Nanobody replacements against pyruvate dehydrogenase E1 subunit beta

A lone tryptophan, next to last in the chain, was the most distinctive residue of the site examined here, offering a broad aromatic surface among aliphatic and charged side chains. The target was pyruvate dehydrogenase E1 component subunit beta from Dikarya, possibly just one domain of it.

Target sequence: MFLENELLYGESFPLSEEAASPDFVIPIGKAKIEREGTDVSVISHTRNLLFCLEAAKVVKEKYGVSVEVLNLRSIKPLDLDAIFATIKKTGHAITVEAGFPGFGVGSEICAQVMESEAFDYLDAPMERITGCEVPTPYAKSLEDFAFPDTPTVVRGIEKVLSLGEWA

Starting nanobody (VHH) sequence: QVQLQESGGGVVGPGGSLRLACAFSGRISSIYKLAWFRQTPGEERDFVAAIRLSDGTTSYGDFVEGRFTITRDNAKNTVNLQMNFLKPEDTADYYCAATLKDGGRLGAGYWGQGTQVTVSS

Predicted complex (target, then binder):
């Protein structure tokens, strides 16, 4: 049995050949398209990308939706050119991040988009996904609020595209 | 309201080809995407192929593996699915579906009545 982590490691980061080059320099603040798509942009970073890529497969299989997954790679600075380009391409966007009270990169992305010409390309409001749903107000740790999962990302895509009517 | 009518289904041997057509009419300017789905009895539908009408962008289900091609014919208001190298597991009812764009919203869709494809040895 191969662990799913090994497949995602090999598929998610084609970095192995570029990083091995003696002259390779990784651009600071440059995002990467991990998956090409045309219907909706999923903008995320770090470990959350695994859930975004899984969600992209689920919605393609279920709805025929083509998801673009943009890996920010850095949140300071943000690659605004890449963010605006993917929004102009798809017309729909969600952000996916770990949930932390009072702060989130998704809010900054939404603000920058609203202040830019990319706003004119949005066909629906952006959706921000910040964590797993917690069923009770009694959650006692940041871990209870912090981490999205694949179903939560799928629901975000369904919401921004109004896909519930296909079920 | 959009109307969809499939045609072109039938019986072929393994490795054969069929061409499905979906004629669409009604509020054509509201159509965002036309798609093909398939369904075997007792199972959920599977996504086969889609084409976005504004720019012709296509997408395919993973099982297609390059064997099917979706195209549009604007003169006839049809979308066609060319199916090559058919396998017995491609046997299903094939449905055309349209996704509309209404006020920036996607998701509301129309279905055709389906056309049967049978691949038998």
């Amino acid at each position: 049995m191969f662990l799913e982590n090994e497949l995602l490691y090999g598929e998610s980061f084609p970095l192995s050949e570029e990083a091995a080059s003696p002259d390779f320099v990784i651009p600071i603040g440059k995002a990467k398209i991990e998956r090409e798509g045309t219907d909706v942009s999923v903008i995320s970073h770090t470990r959350n990308l695994l859930f975004c890529l899984e969600a992209a497969k689920v919605v393609k299989e279920k709805y025929g939706v083509s998801v673009e997954v943009l890996n920010l790679r850095s949140i300071k600075p943000l690659d605004l050119d890449a963010i605006f380009a993917t929004i102009k391409k798809t017309g729909h966007a969600i952000t996916v991040e770990a949930g932390f009270p009072g702060f989130g990169v998704g809010s900054e992305i939404c603000a920058q988009v609203m202040e830019s010409e990319a706003f004119d390309y949005l066909d629906a409001p952006m959706e921000r996904i910040t964590g797993c749903e917690v069923p009770t107000p009694y959650a006692k740790s940041l871990e209870d609020f912090a981490f999205p999962d694949t179903p939560t990302v799928v629901r975000g895509i369904e919401k921004v595209l109004s896909l519930g009517e296909w079920a | 309201q959009v109307q969809l009518q499939e045609s072109g289904g039938g019986v072929v041997g393994p490795g054969g080809s069929l061409r499905l057509a979906c004629a669409f009419s009604g509020r054509i300017s509201s159509i965002y995407k036309l798609a093909w789905f398939r369904q075997t009895p007792g199972e959920e539908r599977d996504f086969v192929a889609a084409i976005r009408l504004s720019d012709g962008t296509t997408s395919y289900g993973d099982f297609v593996e390059g064997r099917f091609t979706i195209t549009r014919d604007n003169a006839k208001n049809t979308v066609n699915l060319q199916m090559n190298f058919l396998k017995p597991e491609d046997t299903a009812d094939y449905y055309c579906a349209a996704t509309l764009k209404d006020g920036g919203r996607l998701g509301a869709g129309y279905w055709g009545q389906g056309t049967q494809v049978t691949v038998s040895s």

Every structure and binding change described here was computed by a model, and none was measured. Numbering runs sequentially along each chain and follows no antibody scheme. The starting design, which served as the first lead, could not be placed reliably on the target.

Candidate 1. The binder's replacements were Y to F at position 32 in CDR1 and G to Y at position 109 in CDR3; neither old residue had known contacts. Computed binding went down. Removing a hydroxyl and adding a ring left the pose uncertain, so contacts offered no explanation.

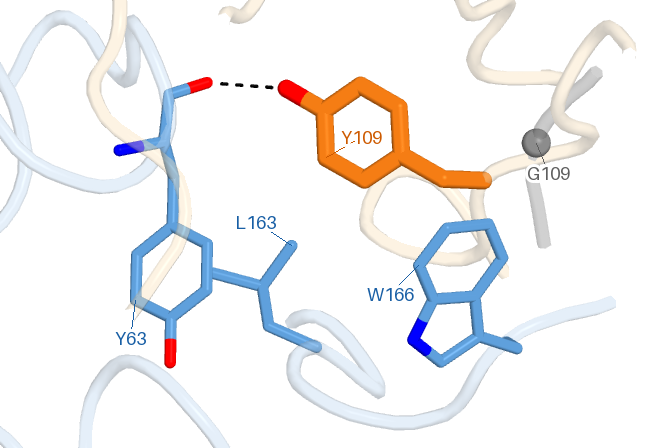
G to Y at position 109 is shown near target Y63, L163 and W166, with close-ups using gray for old side chains, orange for new ones and blue for target residues. Each close-up shows one of several predicted models, with close polar atoms joined by dashes; a bond that most other predictions lack is treated as absent in the text.

Candidate 2. CDR3 received K to R at position 101 and G to E at position 104, both without established partners. The pair underperformed the current lead in silico. It kept a positive charge and added a negative one, but yielded no dependable interface.

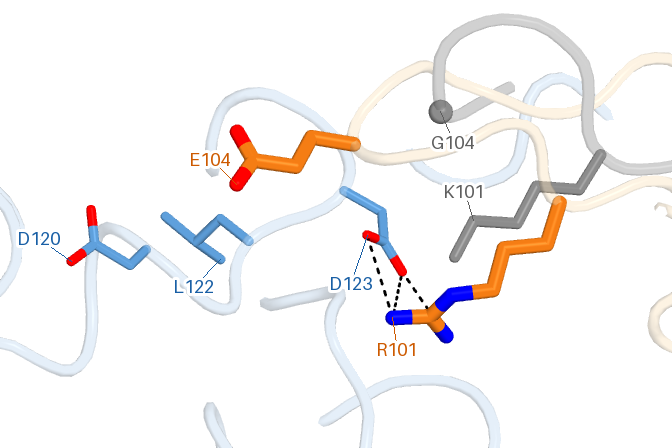
K to R at position 101 and G to E at position 104 appear with target D120, L122 and D123.

Candidate 3. Two CDR3 glycines with unknown contacts became polar: G to S at position 103 and G to D at position 107. Computed binding was about level. The pose stayed unresolved, and the current lead was kept.

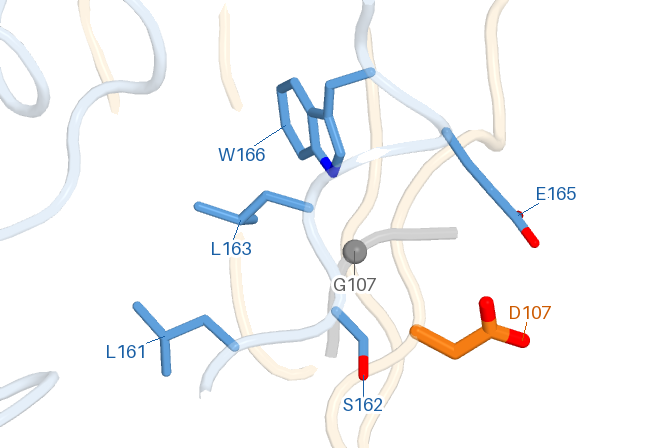
G to D at position 107 is shown with target L161, S162, L163 and W166.

Candidate 4. Aromatic rings entered through S to F at position 59 in CDR2 and G to F at position 107 in CDR3, where no partners were known. Computed binding fell, with no trustworthy structure to show why.

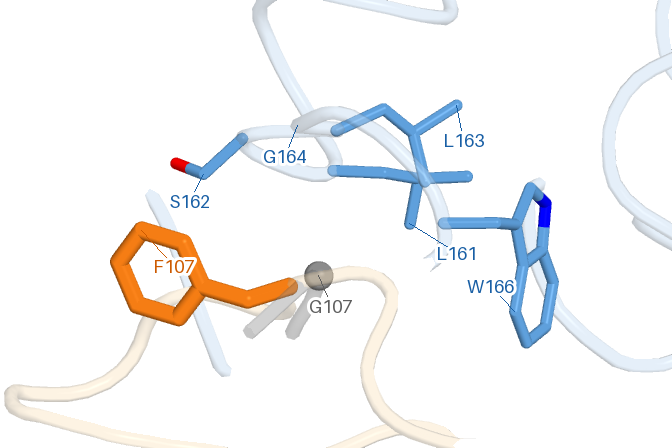
G to F at position 107 appears with target L161 through G164 and W166.

Candidate 5. S to P at position 59 accompanied G to L at position 109, again replacing residues with undefined contacts. This candidate underperformed in silico. Both replacements restricted backbone freedom, but their placement remained uncertain.

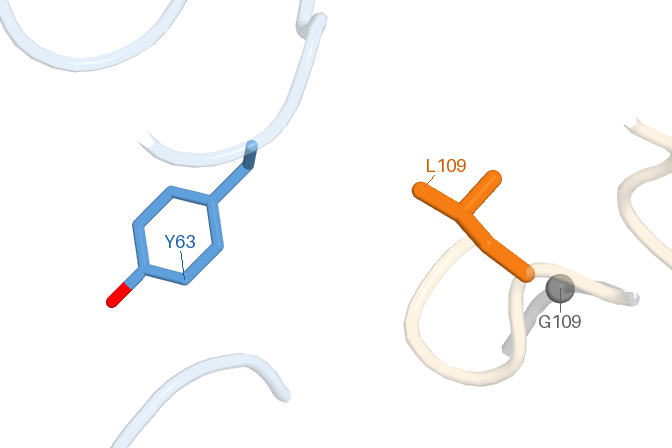
G to L at position 109 is shown near target Y63, with the old binder overlaid on the new pose.

Candidate 6. Neighbors in CDR3, neither with assigned contacts, changed together: G to S at position 104 and R to E at position 105. Computed binding dropped. Without a reliable pose, the role of the charge reversal was unclear.

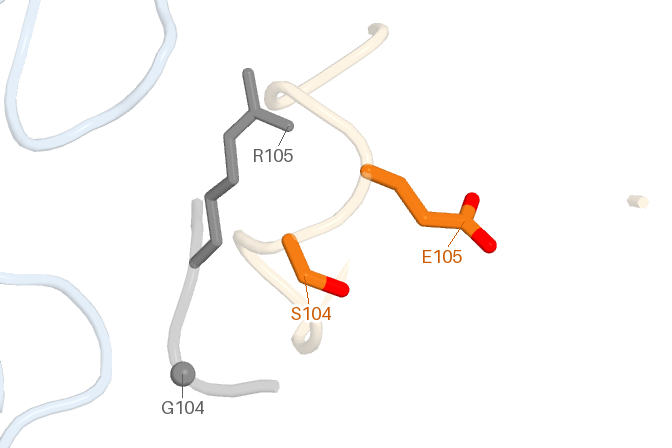
G to S at position 104 and R to E at position 105 are shown with the old binder overlaid on the new pose.

Candidate 7. S to A at position 59 removed a hydroxyl, and G to S at position 107 added one, at sites with no known partners. The current lead outperformed this candidate in silico, and no credible interface emerged.

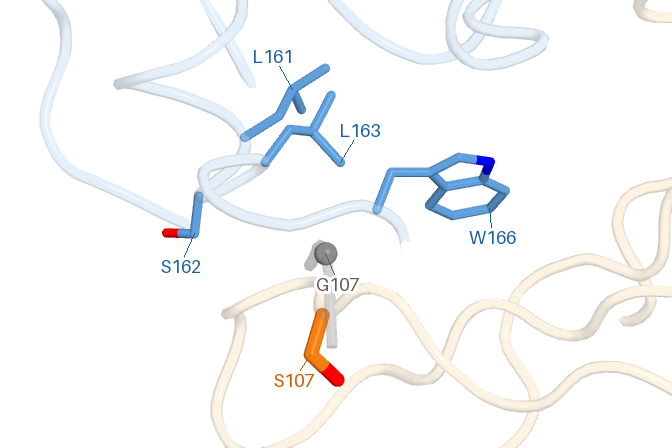
G to S at position 107 appears with target L161, S162, L163 and W166.

Candidate 8. L to M at position 106 and G to P at position 107 altered a stretch of CDR3 whose contacts were unknown. Computed binding went down. Proline may have constrained the loop unfavorably, but the pose was too uncertain to tell.

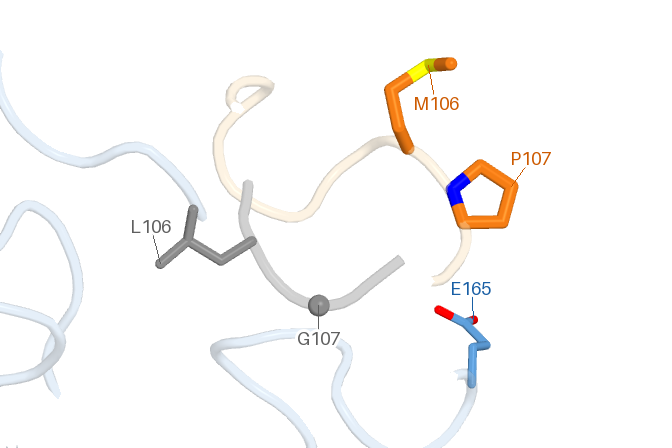
L to M at position 106 and G to P at position 107 appear near target E165, with the old binder overlaid on the new pose.

Candidate 9. A to M at position 98 and G to V at position 104 enlarged two CDR3 residues lacking defined partners. The result underperformed in silico, and the extra hydrophobic bulk settled no pose. The starting design remained the current lead.

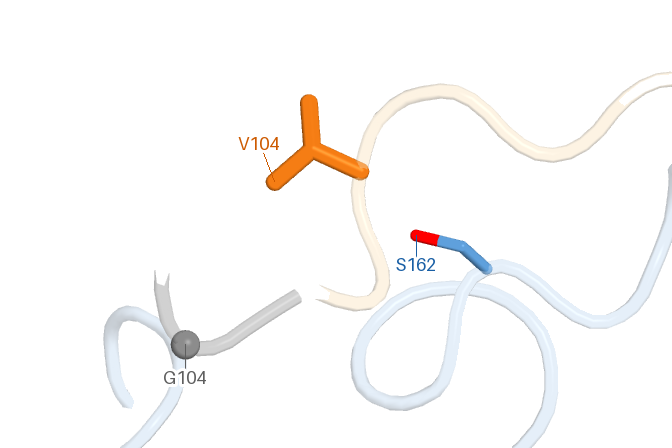
G to V at position 104 is shown near target S162, with the old binder overlaid on the new pose.

Candidate 10. T to I at position 99 and K to H at position 101 replaced CDR3 residues with no established contacts. Computed binding went up sharply, making this the current lead. In the now reliable pose, binder I99 rested against target W166, while H101 had no consistent partner. A nonpolar isoleucine plausibly suited the indole ring better than threonine did, although neither replacement was tested alone.

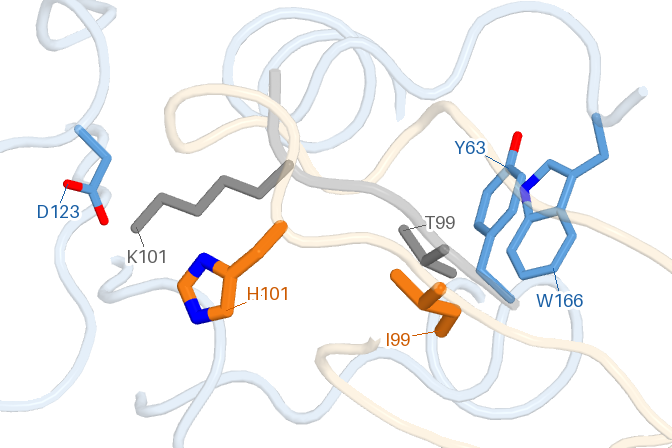
T to I at position 99 and K to H at position 101 appear with target Y63, D123 and W166.

Candidate 11. CDR3 received R to L at position 105 and A to K at position 108. Binder R105 had lain against target S162 and hydrogen-bonded to it, whereas A108 had no stable contact. Computed binding fell steeply, and the pose became uncertain. Leucine's inability to form a side-chain hydrogen bond, or lysine's added bulk and charge, could have been responsible.

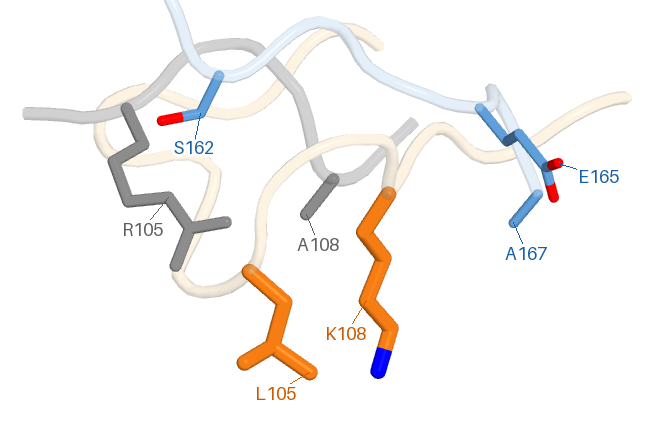
R to L at position 105 and A to K at position 108 are overlaid on the earlier pose near target S162, E165 and A167.

Candidate 12. G to A at position 104 came with L to Y at position 106. The glycine had grazed target H92 and D123, and the leucine had packed against target L161. Computed binding was essentially unchanged, so the current lead stayed. A104 made a backbone hydrogen bond to target S162, but Y106 only brushed target L161 through L163, and binder R105 lost its packing against S162. Gains and losses may have cancelled.

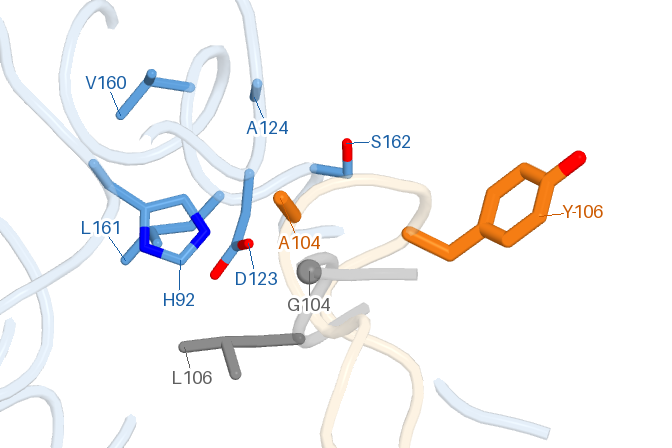
G to A at position 104 and L to Y at position 106 appear near target H92, D123, L161 and S162, with the old binder overlaid on the new pose.

Candidate 13. H to K at position 101 restored the original lysine, alongside G to R at position 107. The histidine had lacked a steady partner, and the glycine had skimmed target L161 through L163. This candidate outperformed the current lead by a wide margin in silico and replaced it. K101 formed a salt bridge with target D123, while R107 lightly touched target S162 and L163. Elsewhere, binder F47 gained a backbone hydrogen bond to target E61, binder R52 a salt bridge with target D39, and binder I99 packing against target Y63. Better charge pairing and a closer overall fit probably contributed, though the replacements' shares could not be separated.

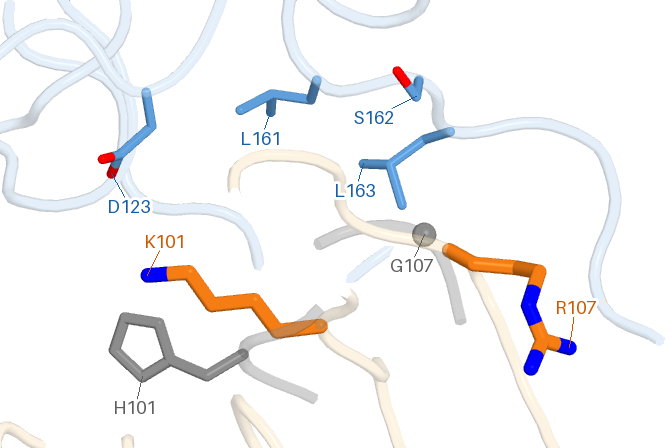
H to K at position 101 and G to R at position 107 appear with target D123 and L161 through L163.

Candidate 14. S to Q at position 59 was paired with A to I at position 97 in CDR3. The serine had just reached target G64, and the alanine had sat against target W166. Computed binding went down. Q59 packed against target K60 and S66 and hydrogen-bonded to the target V65 backbone, while I97 still met W166. However, three binder contacts disappeared: F37 with target W166, R52 with target D39, and I99 with target Y63. The larger side chains may have made local contacts at the expense of the wider fit.

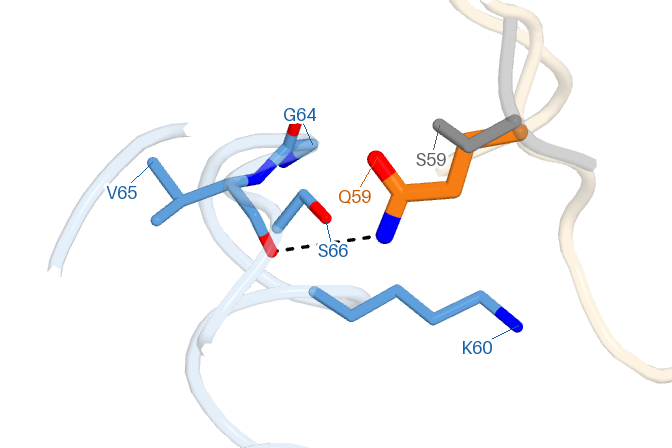
S to Q at position 59 is shown with target K60, G64, V65 and S66.

Candidate 15. The replacements were Y to V at position 32 and G to E at position 104. The tyrosine had packed against and hydrogen-bonded to target D39, and the glycine's backbone had hydrogen-bonded to target H92. The pair underperformed badly in silico, leaving no dependable pose. Valine lacked tyrosine's reach and hydroxyl, and glutamate may have been repelled by target D123.

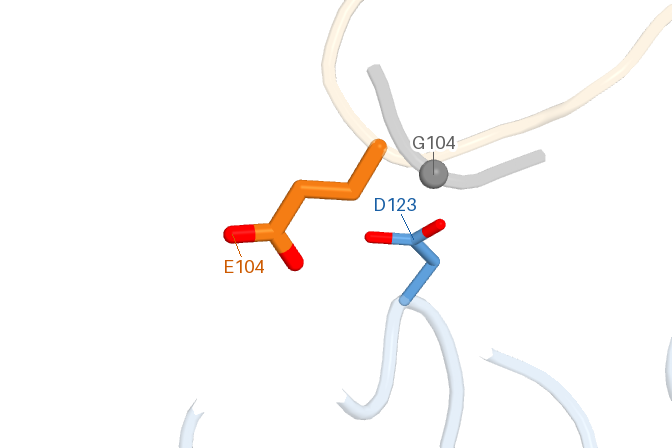
G to E at position 104 appears with target D123.

Candidate 16. K to Q at position 33 in CDR1 joined R to Y at position 105. The lysine had formed a salt bridge with target D39 and a hydrogen bond to the target G64 backbone; the arginine had packed against and hydrogen-bonded to target S162. Computed binding dropped sharply, and the new contacts could not be assigned. Losing the charge facing D39 was a plausible cause, as was losing the arginine.

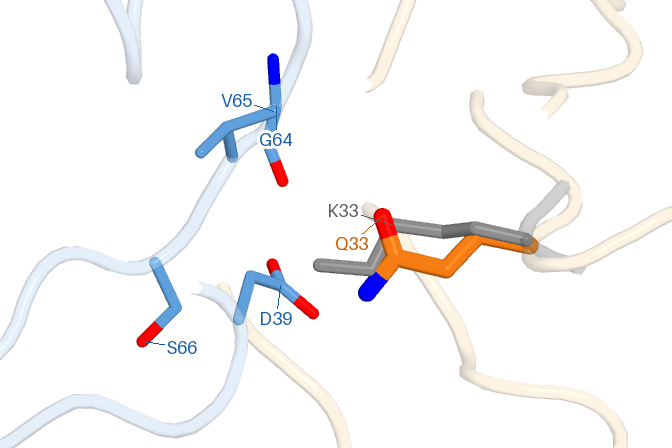
K to Q at position 33 is overlaid on the earlier pose near target D39 and G64 through S66.

Candidate 17. S to G at position 59 accompanied Y to K at position 110 in CDR3. The serine had grazed target G64, and the tyrosine had no lasting contact. Computed binding went up, and this became the current lead. G59 had no steady partner and K110 only brushed target A167, but binder A108 gained a backbone-to-backbone hydrogen bond with A167. The benefit may have been indirect, with either replacement letting CDR3 settle against the end of the target chain.

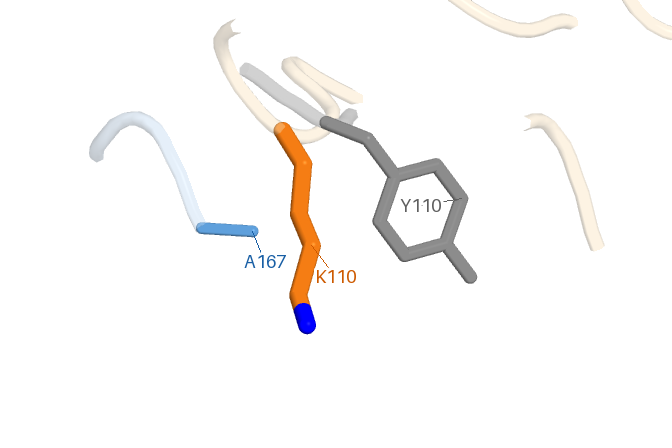
Y to K at position 110 is shown with target A167.

Candidate 18. K to D at position 33 was combined with R to L at position 105. The lysine had still engaged target D39 and G64, and the arginine had rested on target S162. This candidate greatly underperformed in silico and could not be placed reliably. Aspartate probably turned attraction to D39 into repulsion, although the leucine may also have contributed.

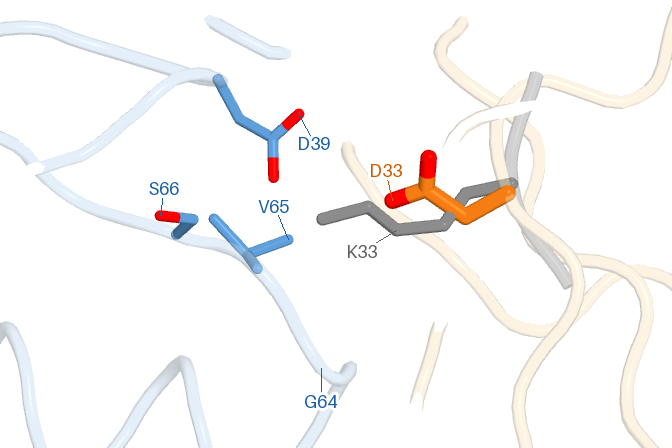
K to D at position 33 is overlaid on the earlier pose near target D39 and G64 through S66.

Candidate 17 was the best design overall, far outperforming the start in silico with a confidently predicted interface. It carried S to G at position 59, T to I at position 99, G to R at position 107 and Y to K at position 110.

Final sequence: QVQLQESGGGVVGPGGSLRLACAFSGRISSIYKLAWFRQTPGEERDFVAAIRLSDGTTGYGDFVEGRFTITRDNAKNTVNLQMNFLKPEDTADYYCAAILKDGGRLRAGKWGQGTQVTVSS

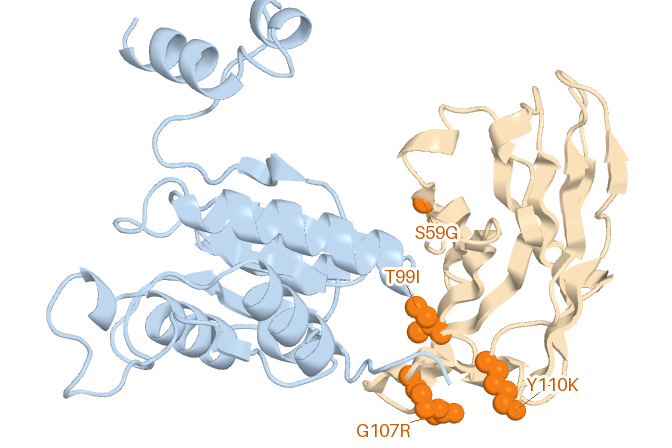
The whole final complex is shown with the target in pale blue, the binder in pale orange and side chains that differ from the start as orange spheres.

The predictions favored a nonpolar cradle for target W166, built from binder F37, A97, I99, A108 and W111, with F37, I99 and A108 also meeting target Y63. Around target D39, they favored hydrogen bonding and positive charge, supplied by binder Y32, K33 and R52. Binder R52 and T57 packed against target T38, while framework F47, Y60 and D62 engaged the target helix at K60 and E61. Binder D46 lay near the like charge of target E61, a possible weakness that went untested.

CDR3 also relied on its backbone, with hydrogen bonds from G104 to target H92, L106 to target L161, and both A108 and G109 to target A167. The favored design kept positions 59, 97, 104 and 108 small, and positions 101, 105, 107 and 110 positive, although not every charge had a clear partner. The predictions argued against removing binder K33 or R105, placing an acid at position 104, or enlarging the alanines beside target W166. Because replacements always came in pairs, each of these single-position preferences remained an inference.